The surface this nanobody covers lies on a dinitrogenase iron-molybdenum cofactor biosynthesis domain-containing protein from the TACK group. It takes in the end of a helix, hydrophobic side chains on neighbouring strands, a loop bearing a glutamate, and residues near both ends of the chain.

Target sequence: MPIRVAVATDDGKSLYDKLFHSAKFFAIYDILGKSPTKVEMRVNTRRESKSAASVLEILRDCEVLIAKRFDSKLKELVEARGIITVETTKDDVESAVLEVAENISRLSE

Starting nanobody (VHH): QLQLVESGGGLVQAGGSMRLSCAASRNIEGFSIGWHRQAPGKQRELVAKISPTLIYYADSVKGRFTISRDNTKNTVYLQMNSLKVEDTAVYYCAAYDPAIDEVYWGQGTQVTVSS

The two are predicted to dock like this:
């Protein structure tokens, strides 16, 4: 089963430079083994919401979230669901996804 | 409608080992199960997760902690080896049911690592 990943971005190519939940889009990738494949771009319809947690309504299928920064309350809430948050120093979406693909522990348990 | 009970915490000397258990009141197959910890004055953090698709460890515990599950006993374990003083915290088990989008928490168990 692939691991679904969401990356905060305004253009599908560059990492969004502020908090994960306030990006215009989420670039969705599936990682199978160590091989990422772009699935789609999702519009962040929750961008203007008072609640950062509302982004989960459009990311329920994602197991890993990638951004440069996360709101601390959002991080706690998504981690309660077992969603992994990755704060990356990469500027490029594909580089950040590849970094996660190489470092993630995939076990058959 | 799920109860989780952690057990196995206590006092242990640095370098020692301890196994935590999280017993569920019913079948948790298909759930995402996580061990979280909260040290005094710090935010609760996810330290290990087991789901149908992956096992995850935070960098601070990778190589030292092992999460496992026994579905016949509805129980998830955290084996903690090479314990450090910095591992001192209340450890919580959390279970996430993706079918209904519900998170369940245990009451926590104290782990204290003395130097």
């Amino acid at each position: 089963m692939p691991i679904r990943v969401a990356v905060a971005t305004d253009d599908g190519k560059s990492l969004y430079d502020k908090l994960f939940h306030s990006a215009k889009f989420f670039a969705i990738y599936d990682i199978l083994g160590k091989s990422p494949t772009k699935v789609e771009m999702r519009v962040n319809t929750r961008r203007e919401s008072k609640s950062a947690a509302s982004v989960l309504e459009i990311l329920r299928d994602c197991e890993v979230l990638i951004a440069k920064r996360f709101d601390s309350k959002l991080k706690e809430l998504v981690e309660a669901r077992g969603i992994i948050t990755v704060e990356t120093t990469k500027d490029d979406v594909e580089s950040a996804v590849l970094e996660v693909a190489e470092n993630i522990s995939r076990l058959s348990e | 409608q799920l109860q989780l009970v952690e057990s196995g915490g206590g006092l242990v000397q640095a370098g020692g080992s301890m196994r935590l258990s999280c017993a569920a009141s019913r079948n948790i197959e298909g759930f995402s199960i996580g061990w979280h910890r909260q040290a005094p004055g710090k935010q609760r953090e996810l330290v290990a997760k087991i789901s149908p698709t992956l096992i995850y460890y935070a960098d601070s515990v990778k190589g030292r902690f092992t999460i496992s599950r026994d579905n016949t006993k509805n129980t998830v374990y955290l084996q903690m080896n090479s314990l450090k003083v910095e591992d001192t915290a209340v450890y919580y088990c959390a279970a996430y049911d993706p079918a209904i989008d519900e998170v369940y928490w245990g009451q926590g168990t104290q782990v204290t690592v003395s130097s």

Residues are numbered sequentially along each chain, not by an antibody scheme. The structures and binding effects here are model predictions, so experiments might show something different.

In the starting complex, the binder's CDR2 sets Leu54 against target Ile3 and Ile84, while its Lys49 forms a salt bridge with target Glu63. Tyr96, Asp101 and Val103 of CDR3 gather around target Arg81, and framework residues rest on target Glu79 and Ala80. Each mutant is built on and compared with the reference, meaning the best design so far.

S32H on the binder moves predicted binding up from the starting design. Ser32, in CDR1, only grazes target Arg81 and Gly82, whereas histidine packs against target Glu63. Its larger, polar ring probably spans a gap that serine leaves beside the acid. This mutant becomes the reference.

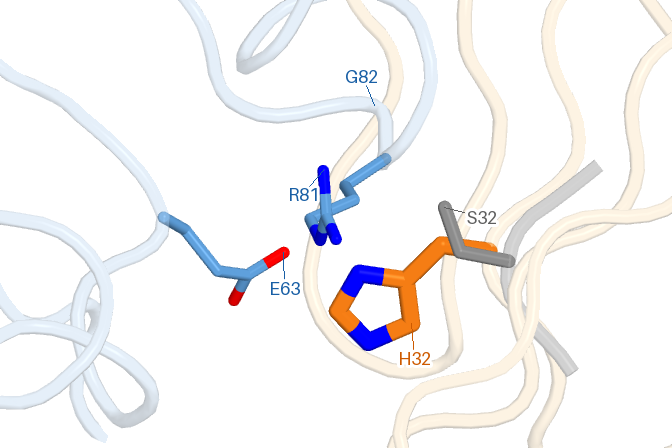
S32H is shown with target Glu63, Arg81 and Gly82, with the old side chain in gray, the new one in orange and target residues in blue. Here and below, any dashes link polar atoms that lie close in one sampled model; the description keeps to bonds found in a majority of the models.

Here Y96Q, in CDR3, is examined, and modelled binding is diminished by it. Tyrosine lies against target Arg81, which glutamine hardly reaches. An aromatic face is a good partner for arginine, and its loss is the likely cost. Elsewhere, binder Ser51 loses its hydrogen bond to target Glu63, while binder Leu54 gains contact with target Ile104. Tyr96 stays.

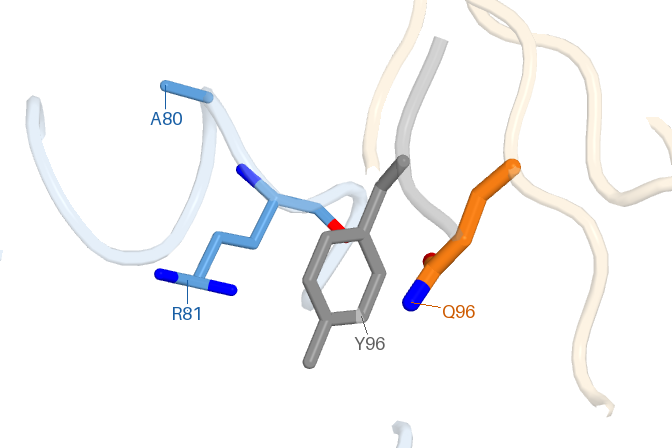
Y96Q is shown with target Ala80 and Arg81.

V103I against the reference is a tie in predicted binding. Either side chain at this CDR3 position rests on target Ala80 and Arg81, so the extra carbon appears to find nothing new. Val103 is kept.

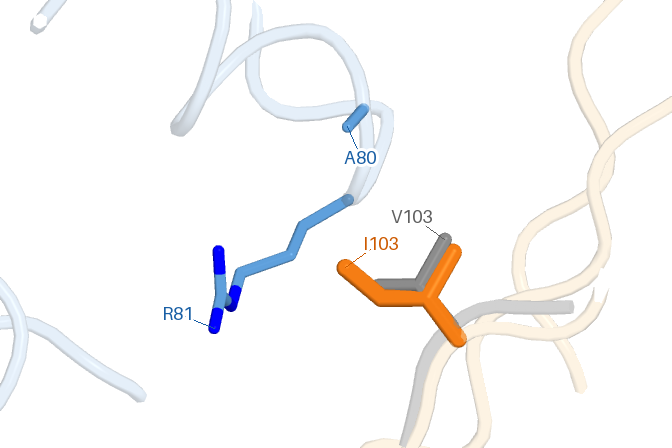
V103I is shown with target Ala80 and Arg81.

Y96E greatly weakens predicted binding and is dropped. A glutamate near target Arg81 might seem to offer a salt bridge in place of the tyrosine's packing, but the mutant cannot be placed reliably on the target. There are therefore no trustworthy contacts to explain the decline.

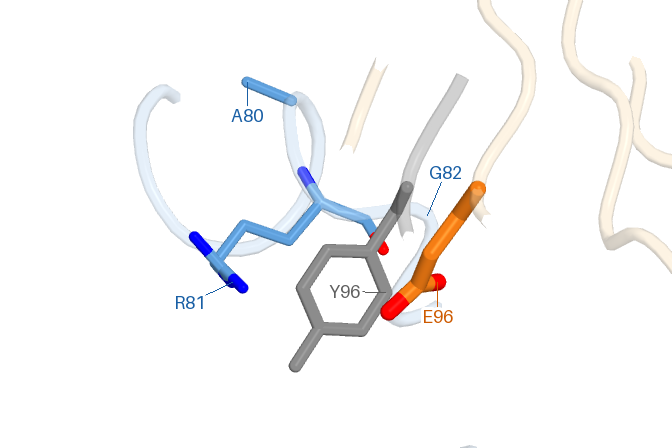
Y96E is shown with target Ala80, Arg81 and Gly82.

What the CDR2 mutant P52Y/T53N does to computed binding is reduce it. In the reference, Pro52 brushes target Leu107, and Thr53 touches target Met1, hydrogen-bonds to target Glu63 and pairs its backbone with that of Leu107. Tyr52 finds no stable partner, and Asn53 bonds only to the Met1 backbone. The bond from binder Ser51 to Glu63 also goes, though binder Leu54 picks up target Ile104. The lost hydrogen bonds may be responsible, but the edits cannot be judged separately, and neither is kept.

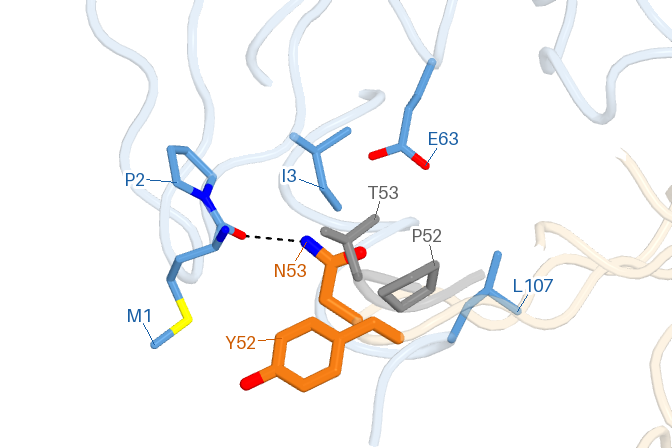
P52Y/T53N is shown with target Met1, Pro2, Ile3, Glu63 and Leu107.

H32S/P52R on the binder brings predicted binding down from the reference. Restoring serine removes the packing against target Glu63, Arg52 settles nowhere on the target, and binder Ser51 again loses its bond to Glu63. Undoing the earlier histidine gain could be enough to explain this, so the arginine's own effect is unclear. The reference stands.

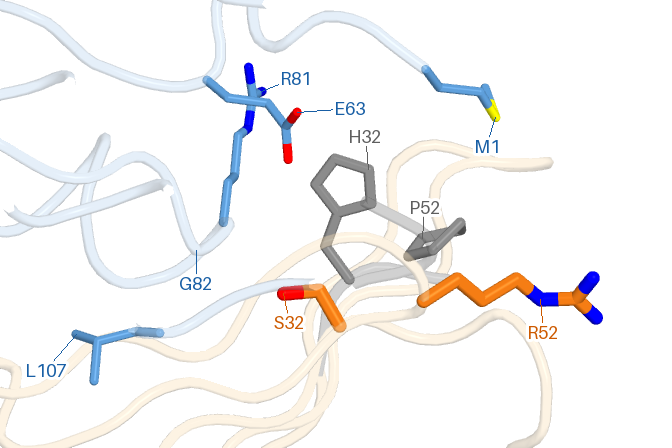
H32S/P52R is shown with target Met1, Glu63, Arg81, Gly82 and Leu107.

Here the edit is L54M, in CDR2, and predicted binding is enhanced by it. Leucine contacts target Ile3 and Ile84. Methionine keeps Ile3 and exchanges Ile84 for target Glu63, Val64 and Ile104, suggesting that a longer, flexible chain fits this largely hydrophobic patch more fully. The gain comes despite a lost hydrogen bond from framework Gln43 to the backbone of target Ser72. The reference now carries S32H/L54M.

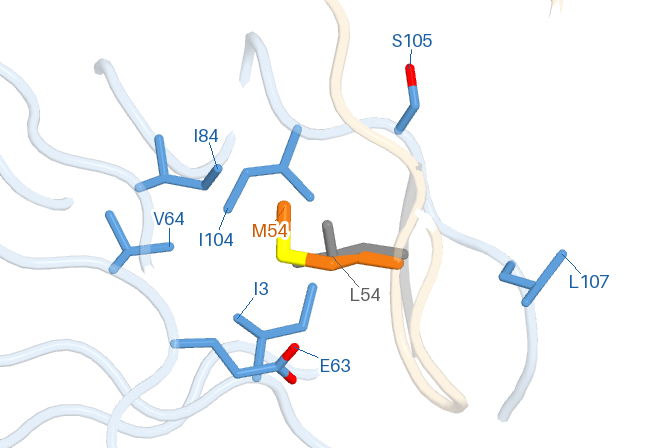
L54M is shown with target residues including Ile3, Glu63, Val64, Ile84 and Ile104.

I50N/P52G against the reference gives a large predicted advantage to the reference. Both CDR2 positions merely skim target Leu107, before and after, and the losses appear elsewhere. Target Glu63 loses its packing with binder His32 and its salt bridge with binder Lys49, and binder Thr53 leaves target Met1. Replacing a hydrophobic residue and a rigid proline together may loosen the loop that positions these contacts. Both edits are discarded.

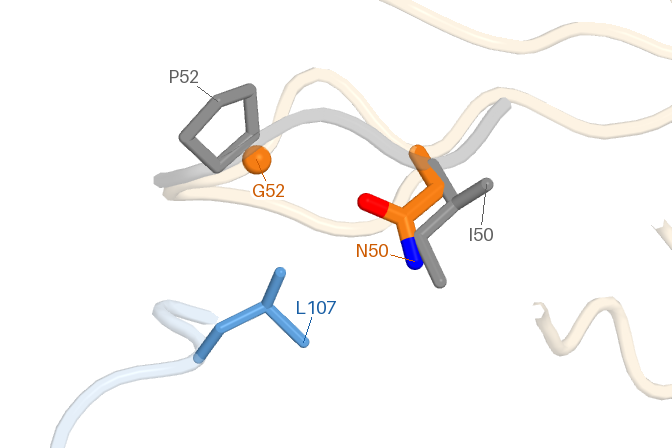
I50N/P52G is shown with target Leu107, with the old binder superimposed on the new pose.

T53V has no appreciable effect on modelled binding. Valine gives up threonine's hydrogen bond to target Glu63 and the backbone bond to target Leu107, but keeps target Met1 and adds target Ile3. Hydrophobic packing seems to offset the polar losses. The reference retains Thr53.

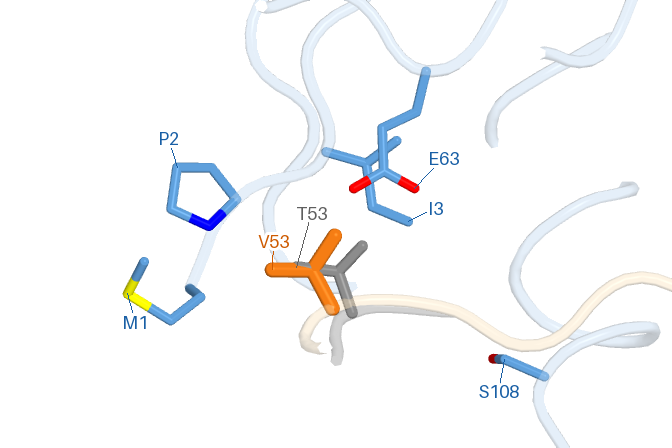
T53V is shown with target Met1, Pro2, Ile3, Glu63 and Ser108.

What P52W does to predicted binding is essentially nothing. Tryptophan lies against target Met1, where proline has only a glancing contact with target Leu107. The contacts do not explain why this brings no benefit, and the edit is not carried forward.

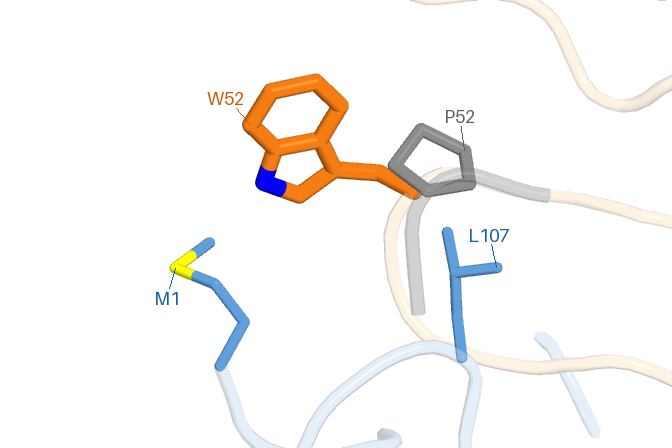
P52W is shown with target Met1 and Leu107.

T53S on the binder leaves computed binding flat. Serine preserves the hydrogen bond to target Glu63 but not the contacts with target Met1 and Leu107. Binder Pro52 now meets Met1, which may compensate. The reference is unchanged.

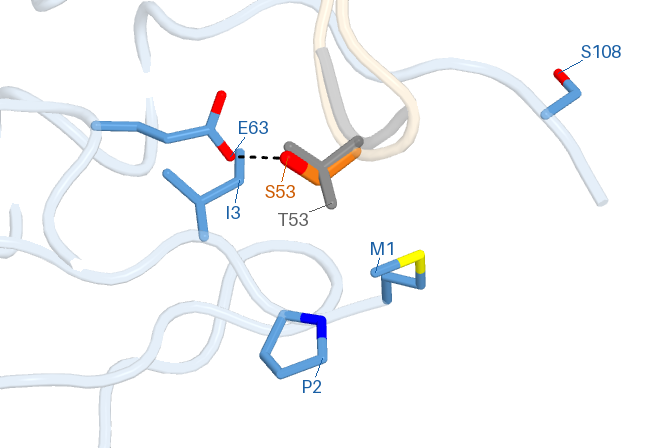
T53S is shown with target Met1, Pro2, Ile3, Glu63 and Ser108.

Here Y96L is examined, and it diminishes predicted binding. Leucine still packs against target Arg81, which suggests that an aliphatic contact cannot replace the tyrosine ring. Binder Met54 and Val103 also lose target Val64 and Ala80 respectively, while framework Gln43 regains target Ser72 and Glu76. Tyr96 remains.

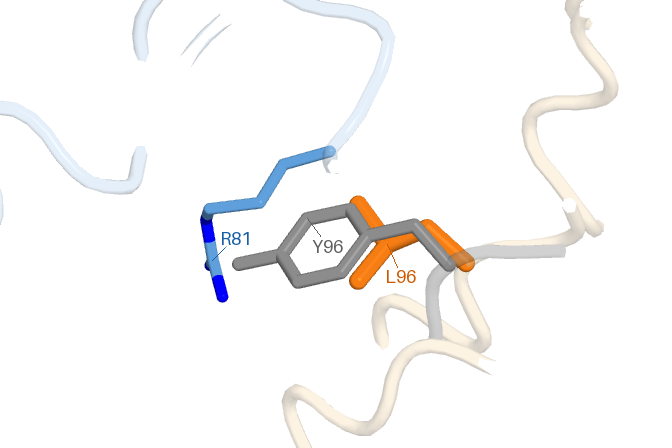
Y96L is shown with target Arg81.

M54F against the reference comes out even in modelled binding. Like methionine, phenylalanine reaches target Ile3, Glu63 and Ile104, though it touches target Ile84 instead of Val64. Binder Gln43 recovers its bond to target Ser72. The patch apparently accepts either large nonpolar side chain, and Met54 stays.

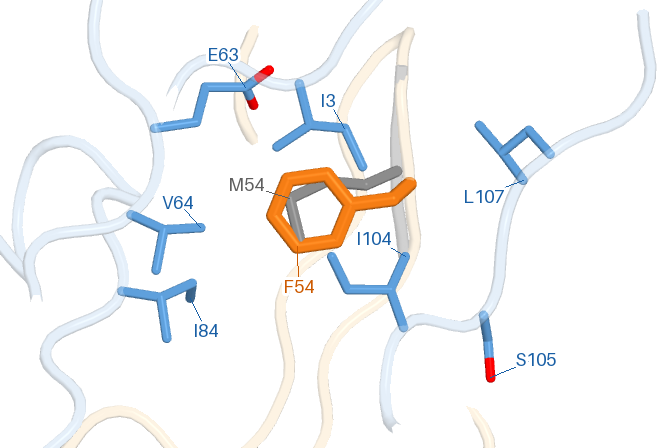
M54F is shown with target residues including Ile3, Glu63, Val64, Ile84 and Ile104.

M54V sharply weakens predicted binding. Valine holds on to target Ile3 and Ile104 but loses target Glu63 and Val64, probably because it is too short to fill the site. Framework contacts gained with target Glu79 and Ser72 do not make up the difference, and the edit is dropped.

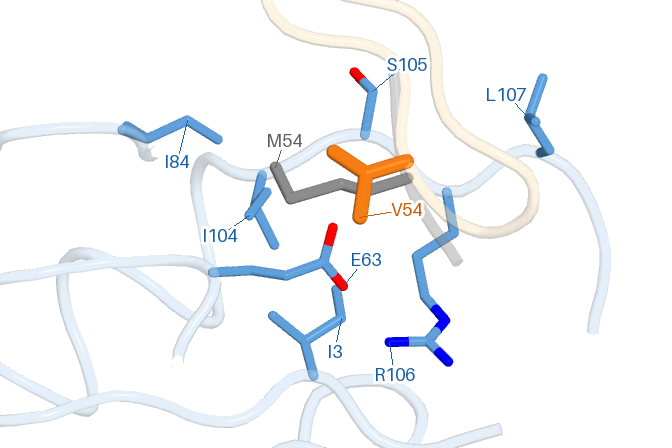
M54V is shown with target residues including Ile3, Glu63, Ile84 and Ile104.

What P52L/T53V does to computed binding is improve it. Leu52 packs against target Met1, which proline does not do in the reference. Val53 forgoes threonine's bond to target Glu63, but covers target Met1 and Ile3 and keeps the backbone pairing with target Leu107. Binder His32 gains a hydrogen bond to the backbone of target Arg81, while binder Met54 loses target Ile104. Since T53V alone is neutral, leucine appears to contribute, though whether it needs the valine is untested. This mutant becomes the reference.

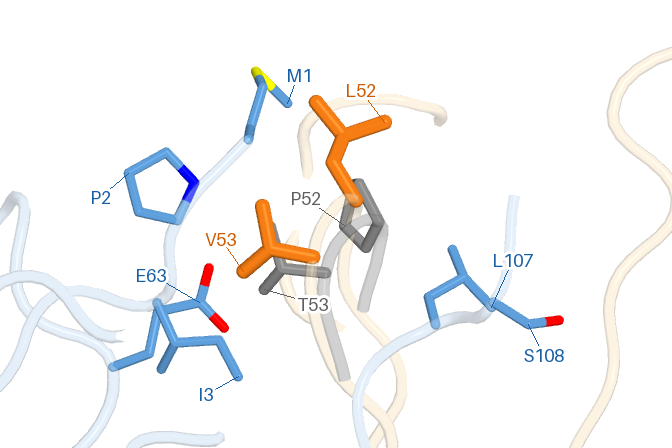
P52L/T53V is shown with target residues including Met1, Ile3, Glu63 and Leu107.

M54N on the binder sends predicted binding far below the reference. Asparagine keeps target Ile3 and hydrogen-bonds to target Glu63, but loses target Val64, and the nanobody shifts position. Binder His32 parts from target Glu63 and Arg81, and binder Lys49 from target Ile84, although binder Asp101 gains a salt bridge with target Arg60. A small polar amide seems a poor substitute for hydrophobic bulk here, and the edit is not kept.

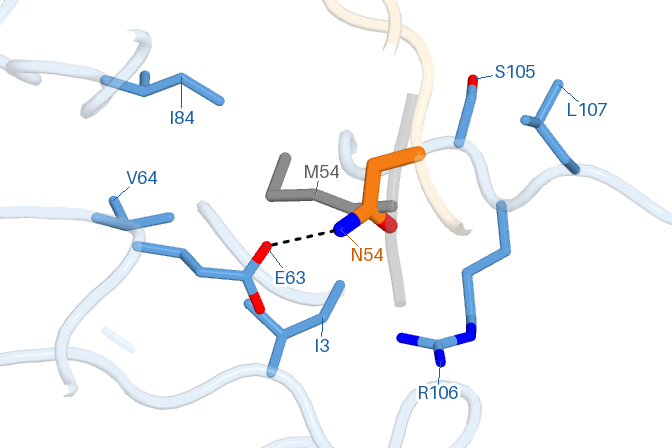
M54N is shown with target residues including Ile3, Glu63, Val64 and Ile84.

The best design overall is S32H/P52L/T53V/L54M. It is predicted to bind far better than the starting nanobody, and its interface is modelled with confidence.

Final sequence: QLQLVESGGGLVQAGGSMRLSCAASRNIEGFHIGWHRQAPGKQRELVAKISLVMIYYADSVKGRFTISRDNTKNTVYLQMNSLKVEDTAVYYCAAYDPAIDEVYWGQGTQVTVSS

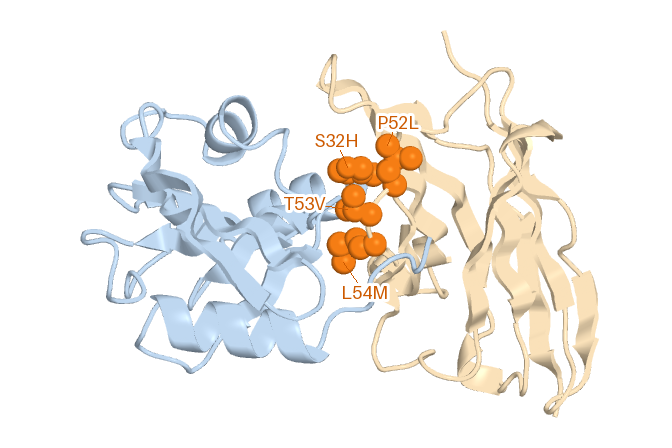
The whole final complex is shown with the target in pale blue, the binder in pale orange and the side chains that differ from the start as orange spheres.

Against this target, the predictions favor a CDR2 that lays hydrophobic side chains over target Met1, Ile3, Val64 and Ile84 while pairing its backbone with target Ser105 and Leu107. Binder position 54 does best with a large nonpolar residue, methionine or phenylalanine. Positions 52 and 53 tolerate several substitutions, with leucine and valine together the best pair tried.

Around target Glu63, the favored binder supplies His32 for packing, Lys49 for a salt bridge and Ser51 for a hydrogen bond. At target Arg81 it keeps Tyr96, which outperforms glutamine, glutamate and leucine, alongside Asp101 and Val103. The predictions argue against replacing that tyrosine, putting a short or polar side chain at position 54, or changing CDR2 in ways that strip away the contacts around Glu63, as I50N/P52G does.